User: The target is UDP-2,4-diacetamido-2,4,6-trideoxy-beta-L-altropyranose hydrolase from Arcobacteraceae, possibly just one domain.

Target sequence: MKKILFRCDSSSTIGLGHVKRCLVLAKRLEEQNKDLHIAFSTLDLKGNINQEILKNGFVIYFLKDTNVNFLNDILKKQGIDFLIIDSYDIDDVFEKNIK

Starting nanobody: QVQLQESGGGLVQAGGSLRLSCTVSGRTRSILVMGWFRQAAGKGREFVAAMDLLSGSTYHTDSVKGRFTISKDSAKNTMYLQMNSLKPEDTAVYYCAHSRILFEGDFGLDLFNWGQGTQVTVSS

How does this binder sit?

Advisor: Numbering each chain sequentially, CDR3 pairs its backbone with the target strand at Ile60 and Phe62. CDR2 meets target Lys3, His37, Tyr61 and Gln78, while CDR1 reaches target Glu30, Gly57 and Val59. All structures and binding outcomes here are computed, not measured.

User: Binder Asp52 in CDR2 hydrogen-bonds to and rests against target Tyr61. Is binding predicted to be lost with p.Asp52Leu?

Advisor: Yes, predicted binding declines sharply, and no reliable pose emerges. Leucine's side chain cannot hydrogen-bond, which may be why.

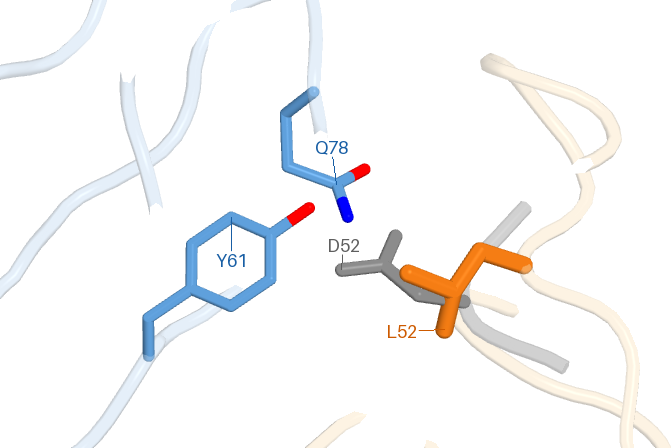
Binder p.Asp52Leu near target Tyr61 and Gln78, with the old side chain gray, the new orange and target residues blue. Each close-up shows one of several predicted models, with close polar atoms joined by dashes; the description keeps to bonds found in a majority of the models.

User: Binder Ser55 in CDR2 touches target Gln78 and hydrogen-bonds to it through its backbone. Describe the predicted binding consequence of p.Ser55Tyr.

Advisor: Decline. It is large, and the pose is uncertain. A bulky ring may not fit beside this target helix.

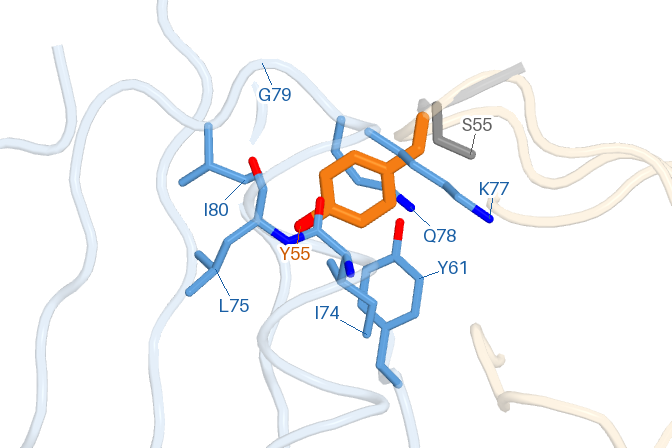
Binder p.Ser55Tyr, laid onto the earlier pose, near target Tyr61, Lys77 and Gln78.

User: Binder Ile101 in CDR3 lies against target Leu54 and Phe62. Would p.Ile101Tyr be considered affinity-maturing in the predictions?

Advisor: No, it erodes predicted affinity. The candidate has no dependable pose, but this hydrophobic patch may prefer a compact side chain.

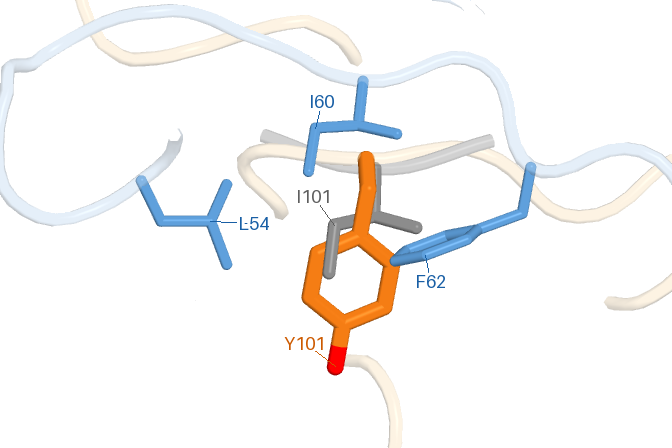
Binder p.Ile101Tyr near target Leu54, Ile60 and Phe62.

User: Binder Arg29 in CDR1 salt-bridges target Glu30 and touches target Gly57, hydrogen-bonding to its backbone. I need predicted binding at least as good as the reference, the best design so far. Does p.Arg29His clear that bar?

Advisor: No, it falls far short in the predictions. Without a trustworthy pose, the cause is unclear, and the salt bridge cannot simply be blamed.

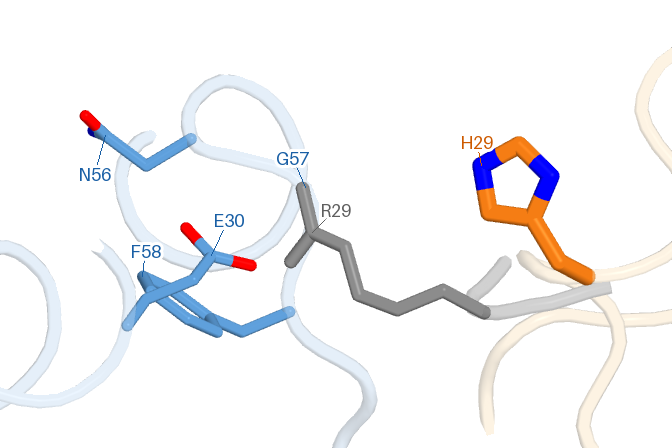
Binder p.Arg29His near target Glu30 and Gly57.

User: Binder Arg100 in CDR3 touches target Leu54, hydrogen-bonds to its backbone, and pairs backbones with target Ile60. Is modelled binding lost with p.Arg100Gln?

Advisor: No, modelled binding rises greatly, and this becomes the reference. Gln100 keeps those contacts, hydrogen-bonds to the target Phe58 backbone and touches target Val59. Binder Ser30 also gains a bond to the target Gly57 backbone. The shorter, neutral amide probably suits these exposed backbone groups.

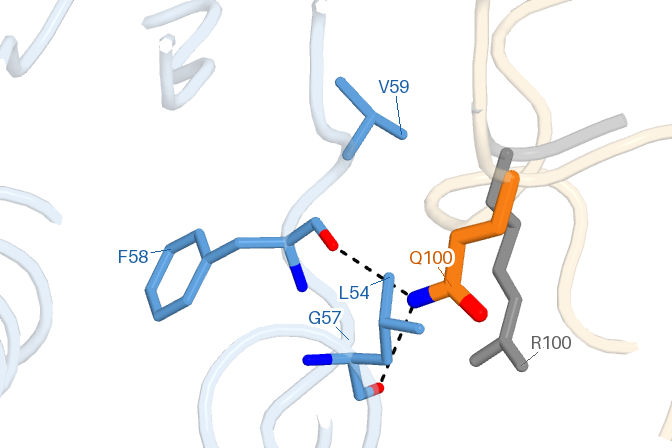
Binder p.Arg100Gln near target Leu54, Phe58 and Val59.

User: Binder Leu54 in CDR2 contacts target Lys3, His37 and Tyr61, its backbone hydrogen-bonding to that lysine. What is predicted for p.Leu54Asn?

Advisor: Improvement. It becomes the reference. Asn54 hydrogen-bonds to target Lys3 and Gln78, including the latter's backbone, and still touches target His37. Binder Ser55 and Tyr59 gain contact with target Lys77, although binder Arg29 leaves target Asn56 and Gly57. A small amide seems to suit these polar surroundings.

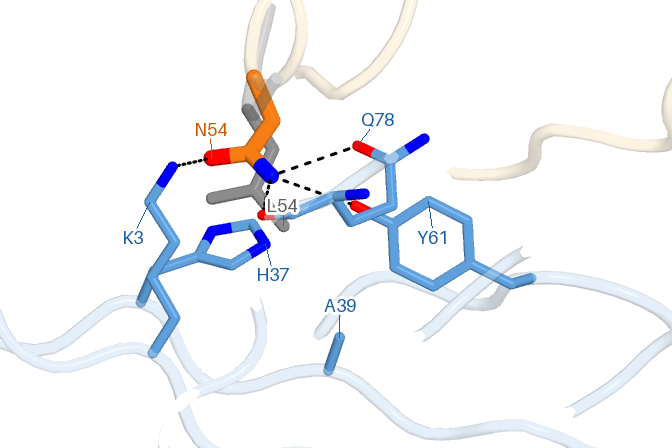
Binder p.Leu54Asn near target Lys3, His37 and Gln78.

User: Binder Leu32 in CDR1 touches target Val59 and Tyr61, and binder Phe103 in CDR3 touches target Phe62 and Lys64. Would p.Leu32Ala with p.Phe103Arg be expected to mature affinity?

Advisor: Yes, predicted affinity improves, and both mutations enter the reference. Ala32 keeps only target Val59, while Arg103 retains target Phe62 and salt-bridges target Asp44. Binder Arg29 now lies near the like-charged target Lys34. Reduced crowding or the new charge pair might help, but neither mutation can be credited alone.

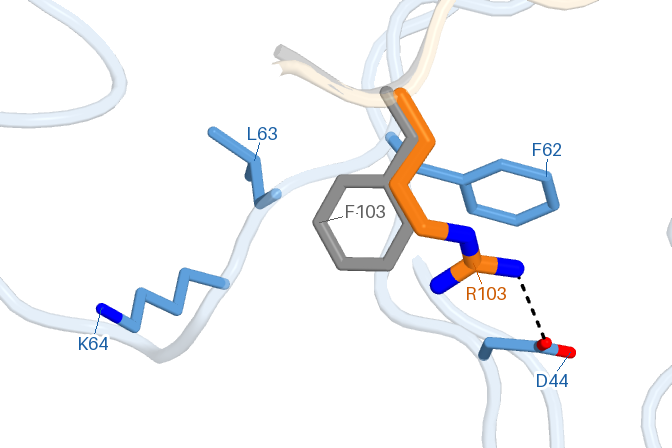
Binder p.Phe103Arg near target Asp44, Phe62 and Lys64.

User: In CDR2, binder Asn54 hydrogen-bonds to target Lys3 and Gln78, while binder Ser57 grazes target Lys77. Does p.Asn54Trp with p.Ser57Thr at least match the reference's predicted binding?

Advisor: No, it is predicted to fall short. Trp54 lies against target His37 and Val59 without those bonds, and Thr57 still only grazes the lysine. The missing bonds are a likely cause, though the mutations are not separated.

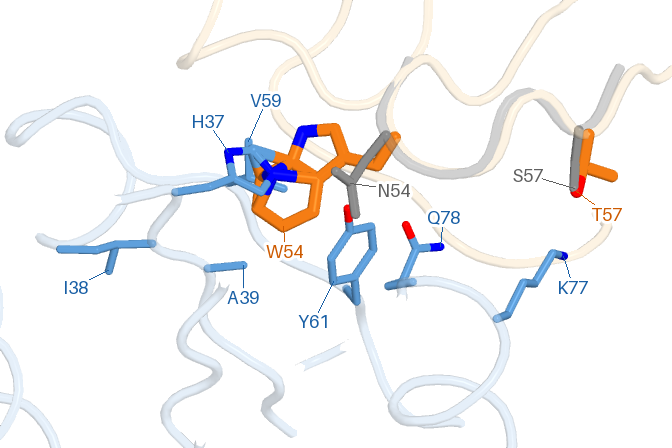
Binder p.Asn54Trp and p.Ser57Thr near target His37, Val59, Lys77 and Gln78.

User: Binder Arg29 salt-bridges target Glu30, and binder Ile101 touches target Leu54 and Phe62. Is predicted binding lost with p.Arg29Glu plus p.Ile101Tyr?

Advisor: Yes, predicted binding drops steeply. Glu29 merely brushes target Val59. Tyr101 keeps the patch, adds target Ile60 and hydrogen-bonds to target Gln51, but binder Arg27 loses its bridge to target Glu30, and binder Gln100 its bond to target Phe58. Tyrosine already fared poorly alone, and charge repulsion from target Glu30 may add to that.

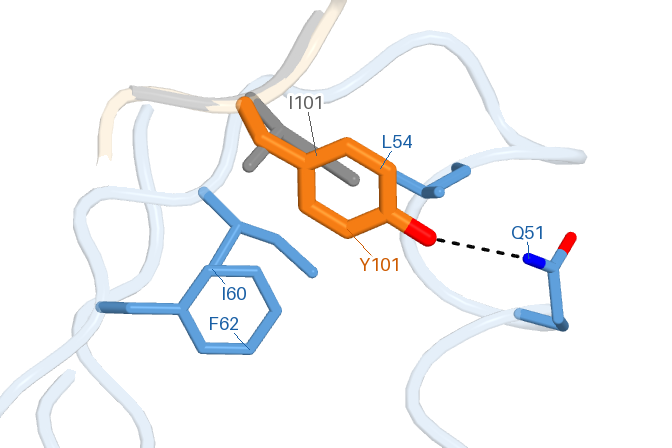
Binder p.Ile101Tyr near target Gln51, Leu54, Ile60 and Phe62.

User: Binder Leu109 in CDR3 has no stable target contact. What is the predicted binding consequence of p.Leu109Glu?

Advisor: None. The candidate is roughly level, so the reference stays. Glu109 also makes no lasting contact, which probably explains the tolerance, although binder Arg103 packs less against target Asp44.

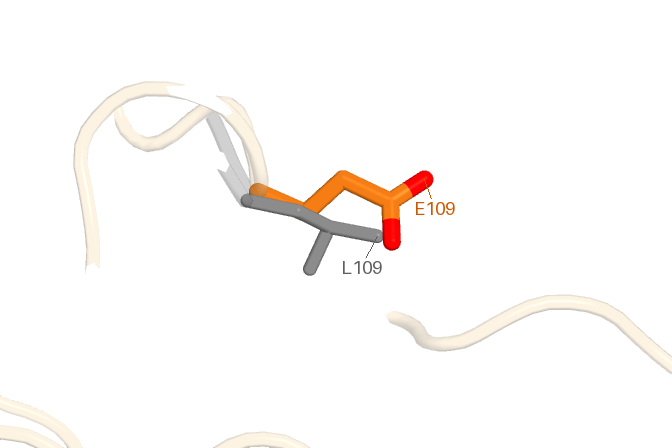
Binder p.Leu109Glu, with no target residue close enough to draw.

User: Binder Ile101 still rests on target Leu54 and Phe62. Would p.Ile101Trp count as affinity-maturing in the predictions?

Advisor: No, it erodes predicted affinity. Trp101 touches target Ile60 and Phe62 but leaves target Leu54, and binder Gln100 again loses its bond to target Phe58. Large rings seem to disturb the neighbouring residue.

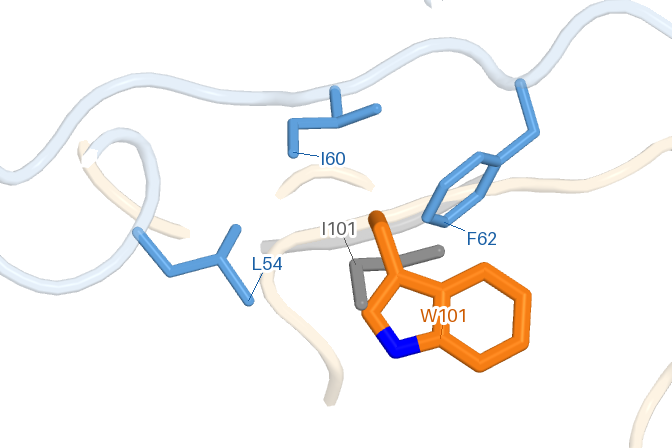
Binder p.Ile101Trp near target Leu54, Ile60 and Phe62.

User: Binder Ala32 touches target Val59. I need predicted binding no weaker than the reference. Does p.Ala32Val qualify?

Advisor: No, its predicted binding falls short. Val32 adds target Tyr61, while binder Asn54 trades its hydrogen bond to target Lys3 for one to that tyrosine. Extra bulk may push CDR2 out of its preferred arrangement.

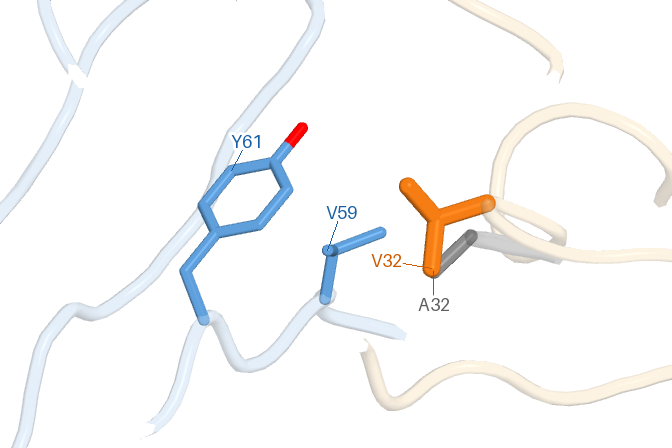
Binder p.Ala32Val near target Val59 and Tyr61.

User: Binder Asn54 bonds to target Lys3 and Gln78 and touches target His37. Is computed binding lost with p.Asn54Arg?

Advisor: Yes, computed binding declines. Arg54 contacts only target Val59, and binder Arg27 loses its salt bridge. A long cation probably fits poorly beside target Lys3.

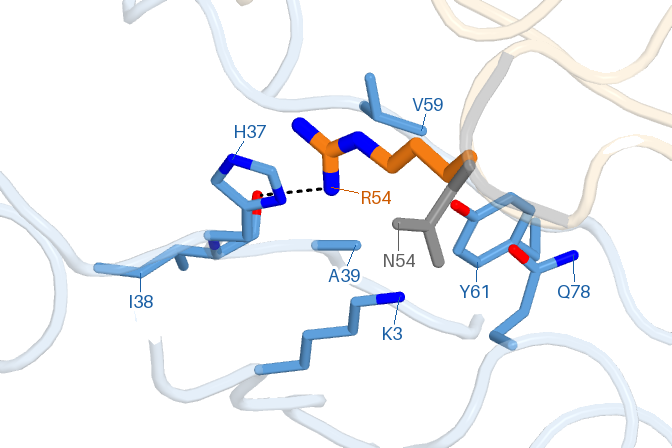
Binder p.Asn54Arg near target Lys3, His37, Val59 and Gln78.

User: Binder Asn54 has those same bonds, and binder Leu109 has no steady partner. Give a verdict on the predicted effect of p.Asn54Leu with p.Leu109Pro.

Advisor: Decline. Leu54 touches target Lys3, His37 and Gln78 without hydrogen bonds, and Pro109 stays off the target. This fits the earlier preference for asparagine, although proline could also affect the loop.

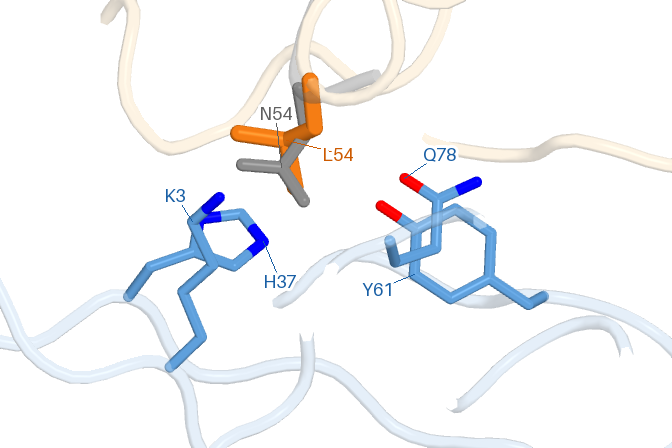
Binder p.Asn54Leu near target Lys3, His37 and Gln78.

User: Binder Ile101 covers target Leu54 and Phe62. Would p.Ile101Asp be expected to mature affinity?

Advisor: No, it severely erodes predicted affinity. Asp101 touches target Ile60 and Phe62 but loses target Leu54, and binder Arg27 loses its bridge. Placing a charge against hydrophobic residues is probably costly.

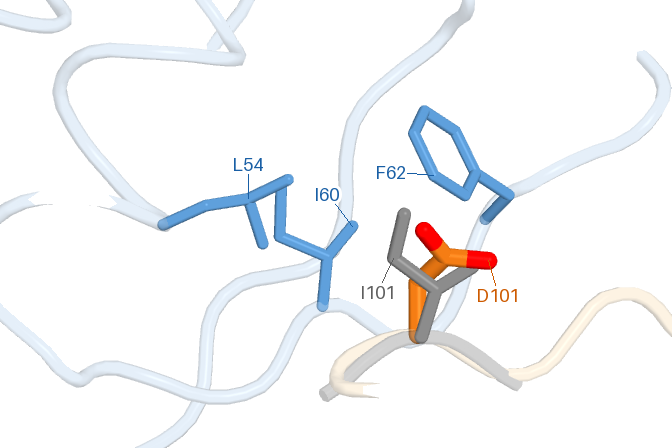
Binder p.Ile101Asp near target Leu54, Ile60 and Phe62.

User: Binder Arg103 touches target Phe62 and salt-bridges target Asp44. Is p.Arg103Val predicted to be at least as good as the reference?

Advisor: Yes, it roughly matches it in the predictions, without replacing it. Val103 keeps only target Phe62, and binder Arg27 loses its bridge too. The Asp44 pairing therefore appears dispensable.

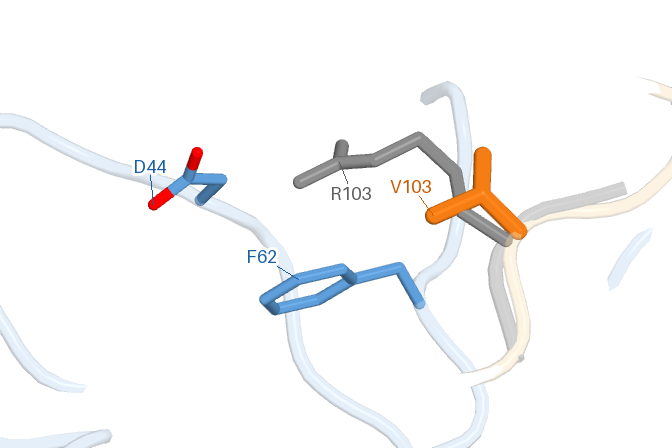
Binder p.Arg103Val near target Asp44 and Phe62.

User: Binder Arg27 in CDR1 salt-bridges target Glu30, and binder Ser55 touches target Lys77. Is predicted binding lost with p.Arg27His plus p.Ser55Arg?

Advisor: Yes, predicted binding declines greatly. His27 only skims target Gly57. Arg55 contacts target Lys77 and Gln78 and bonds to the former's backbone, but approaches the positive target Lys3. Binder Tyr59 loses its bond to target Lys77. Crowding and repulsion are plausible, though either mutation could contribute.

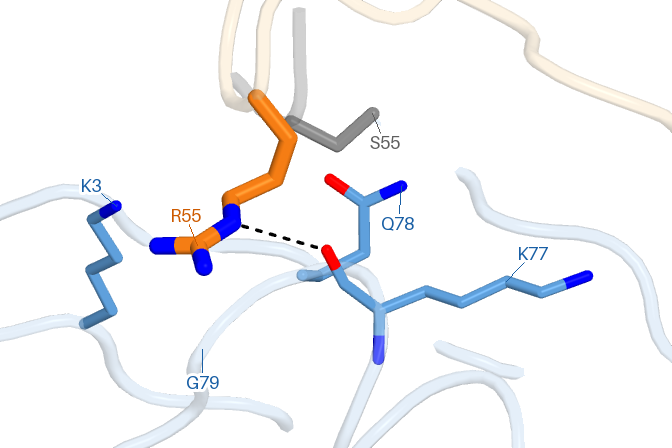
Binder p.Ser55Arg near target Lys3, Lys77 and Gln78.

User: Binder Arg29 pairs with target Glu30 but sits near target Lys34. What is the predicted binding consequence of p.Arg29Leu?

Advisor: None. It is about level, and the reference stays. Leu29 lightly brushes target Met1, Lys34, Leu36 and Val59. Losing repulsion may offset losing the salt bridge, and binder Arg27 still pairs with target Glu30.

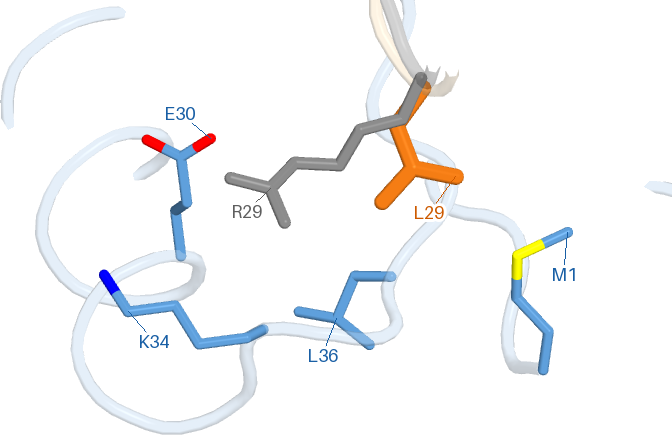
Binder p.Arg29Leu near target Met1, Glu30, Lys34 and Leu36.

User: Binder Asp52 now hydrogen-bonds to target Gln78. Would p.Asp52Gly be considered affinity-maturing in the predictions?

Advisor: No, predicted affinity erodes sharply. The binder adopts a different pose, with Gly52 just grazing target Asp44. Together with the leucine result, this suggests the aspartate helps position CDR2.

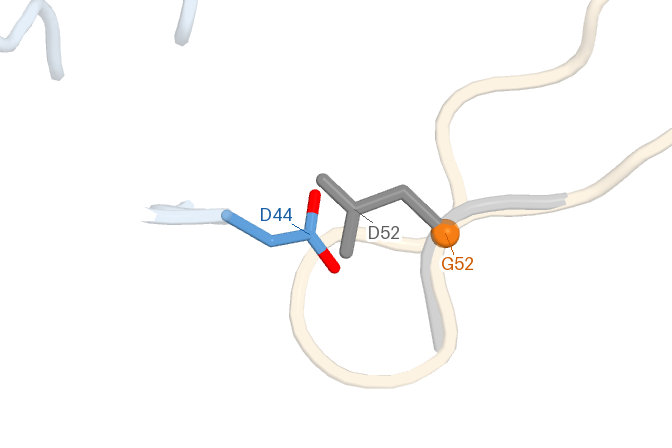
Binder p.Asp52Gly near target Asp44, with the old binder laid onto the new pose.

User: Which design is best overall?

Advisor: The one carrying p.Leu32Ala, p.Leu54Asn, p.Arg100Gln and p.Phe103Arg. It is predicted to bind far better than the start, with a confidently modelled interface.

Final sequence: QVQLQESGGGLVQAGGSLRLSCTVSGRTRSIAVMGWFRQAAGKGREFVAAMDLNSGSTYHTDSVKGRFTISKDSAKNTMYLQMNSLKPEDTAVYYCAHSQILREGDFGLDLFNWGQGTQVTVSS

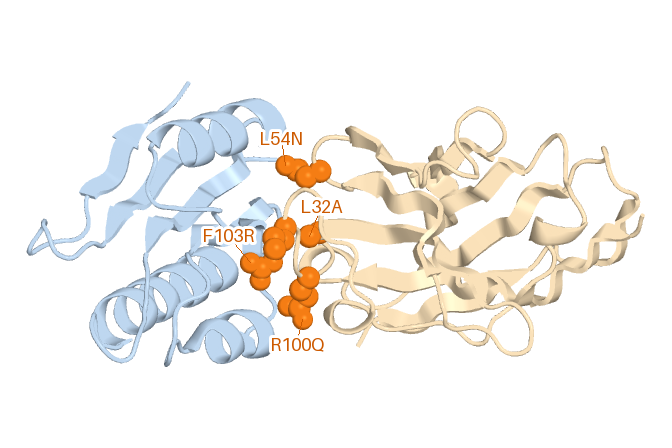
The whole final complex, target pale blue and binder pale orange, with side chains that differ from the start as orange spheres.

User: What does this target want from a binder?

Advisor: The predictions favor backbone pairing of binder Gln100 and Leu102 with the target strand at Ile60 and Phe62. Binder position 100 suits a neutral amide that reaches the target Leu54 and Phe58 backbones, and position 101 a compact hydrophobe against target Leu54 and Phe62.

In CDR2, they favor small polar residues: Asp52, Asn54 and Ser55, facing target Lys3, Gln78 and Lys77. In CDR1, alanine is preferred to valine at position 32, beside target Val59. Binder positions 29, 103 and 109 tolerate leucine, valine and glutamate respectively, so not every salt bridge matters.

They argue against rings or negative charge at binder position 101, bulky or positive residues at 54 and 55, histidine at 29, and giving up Asp52.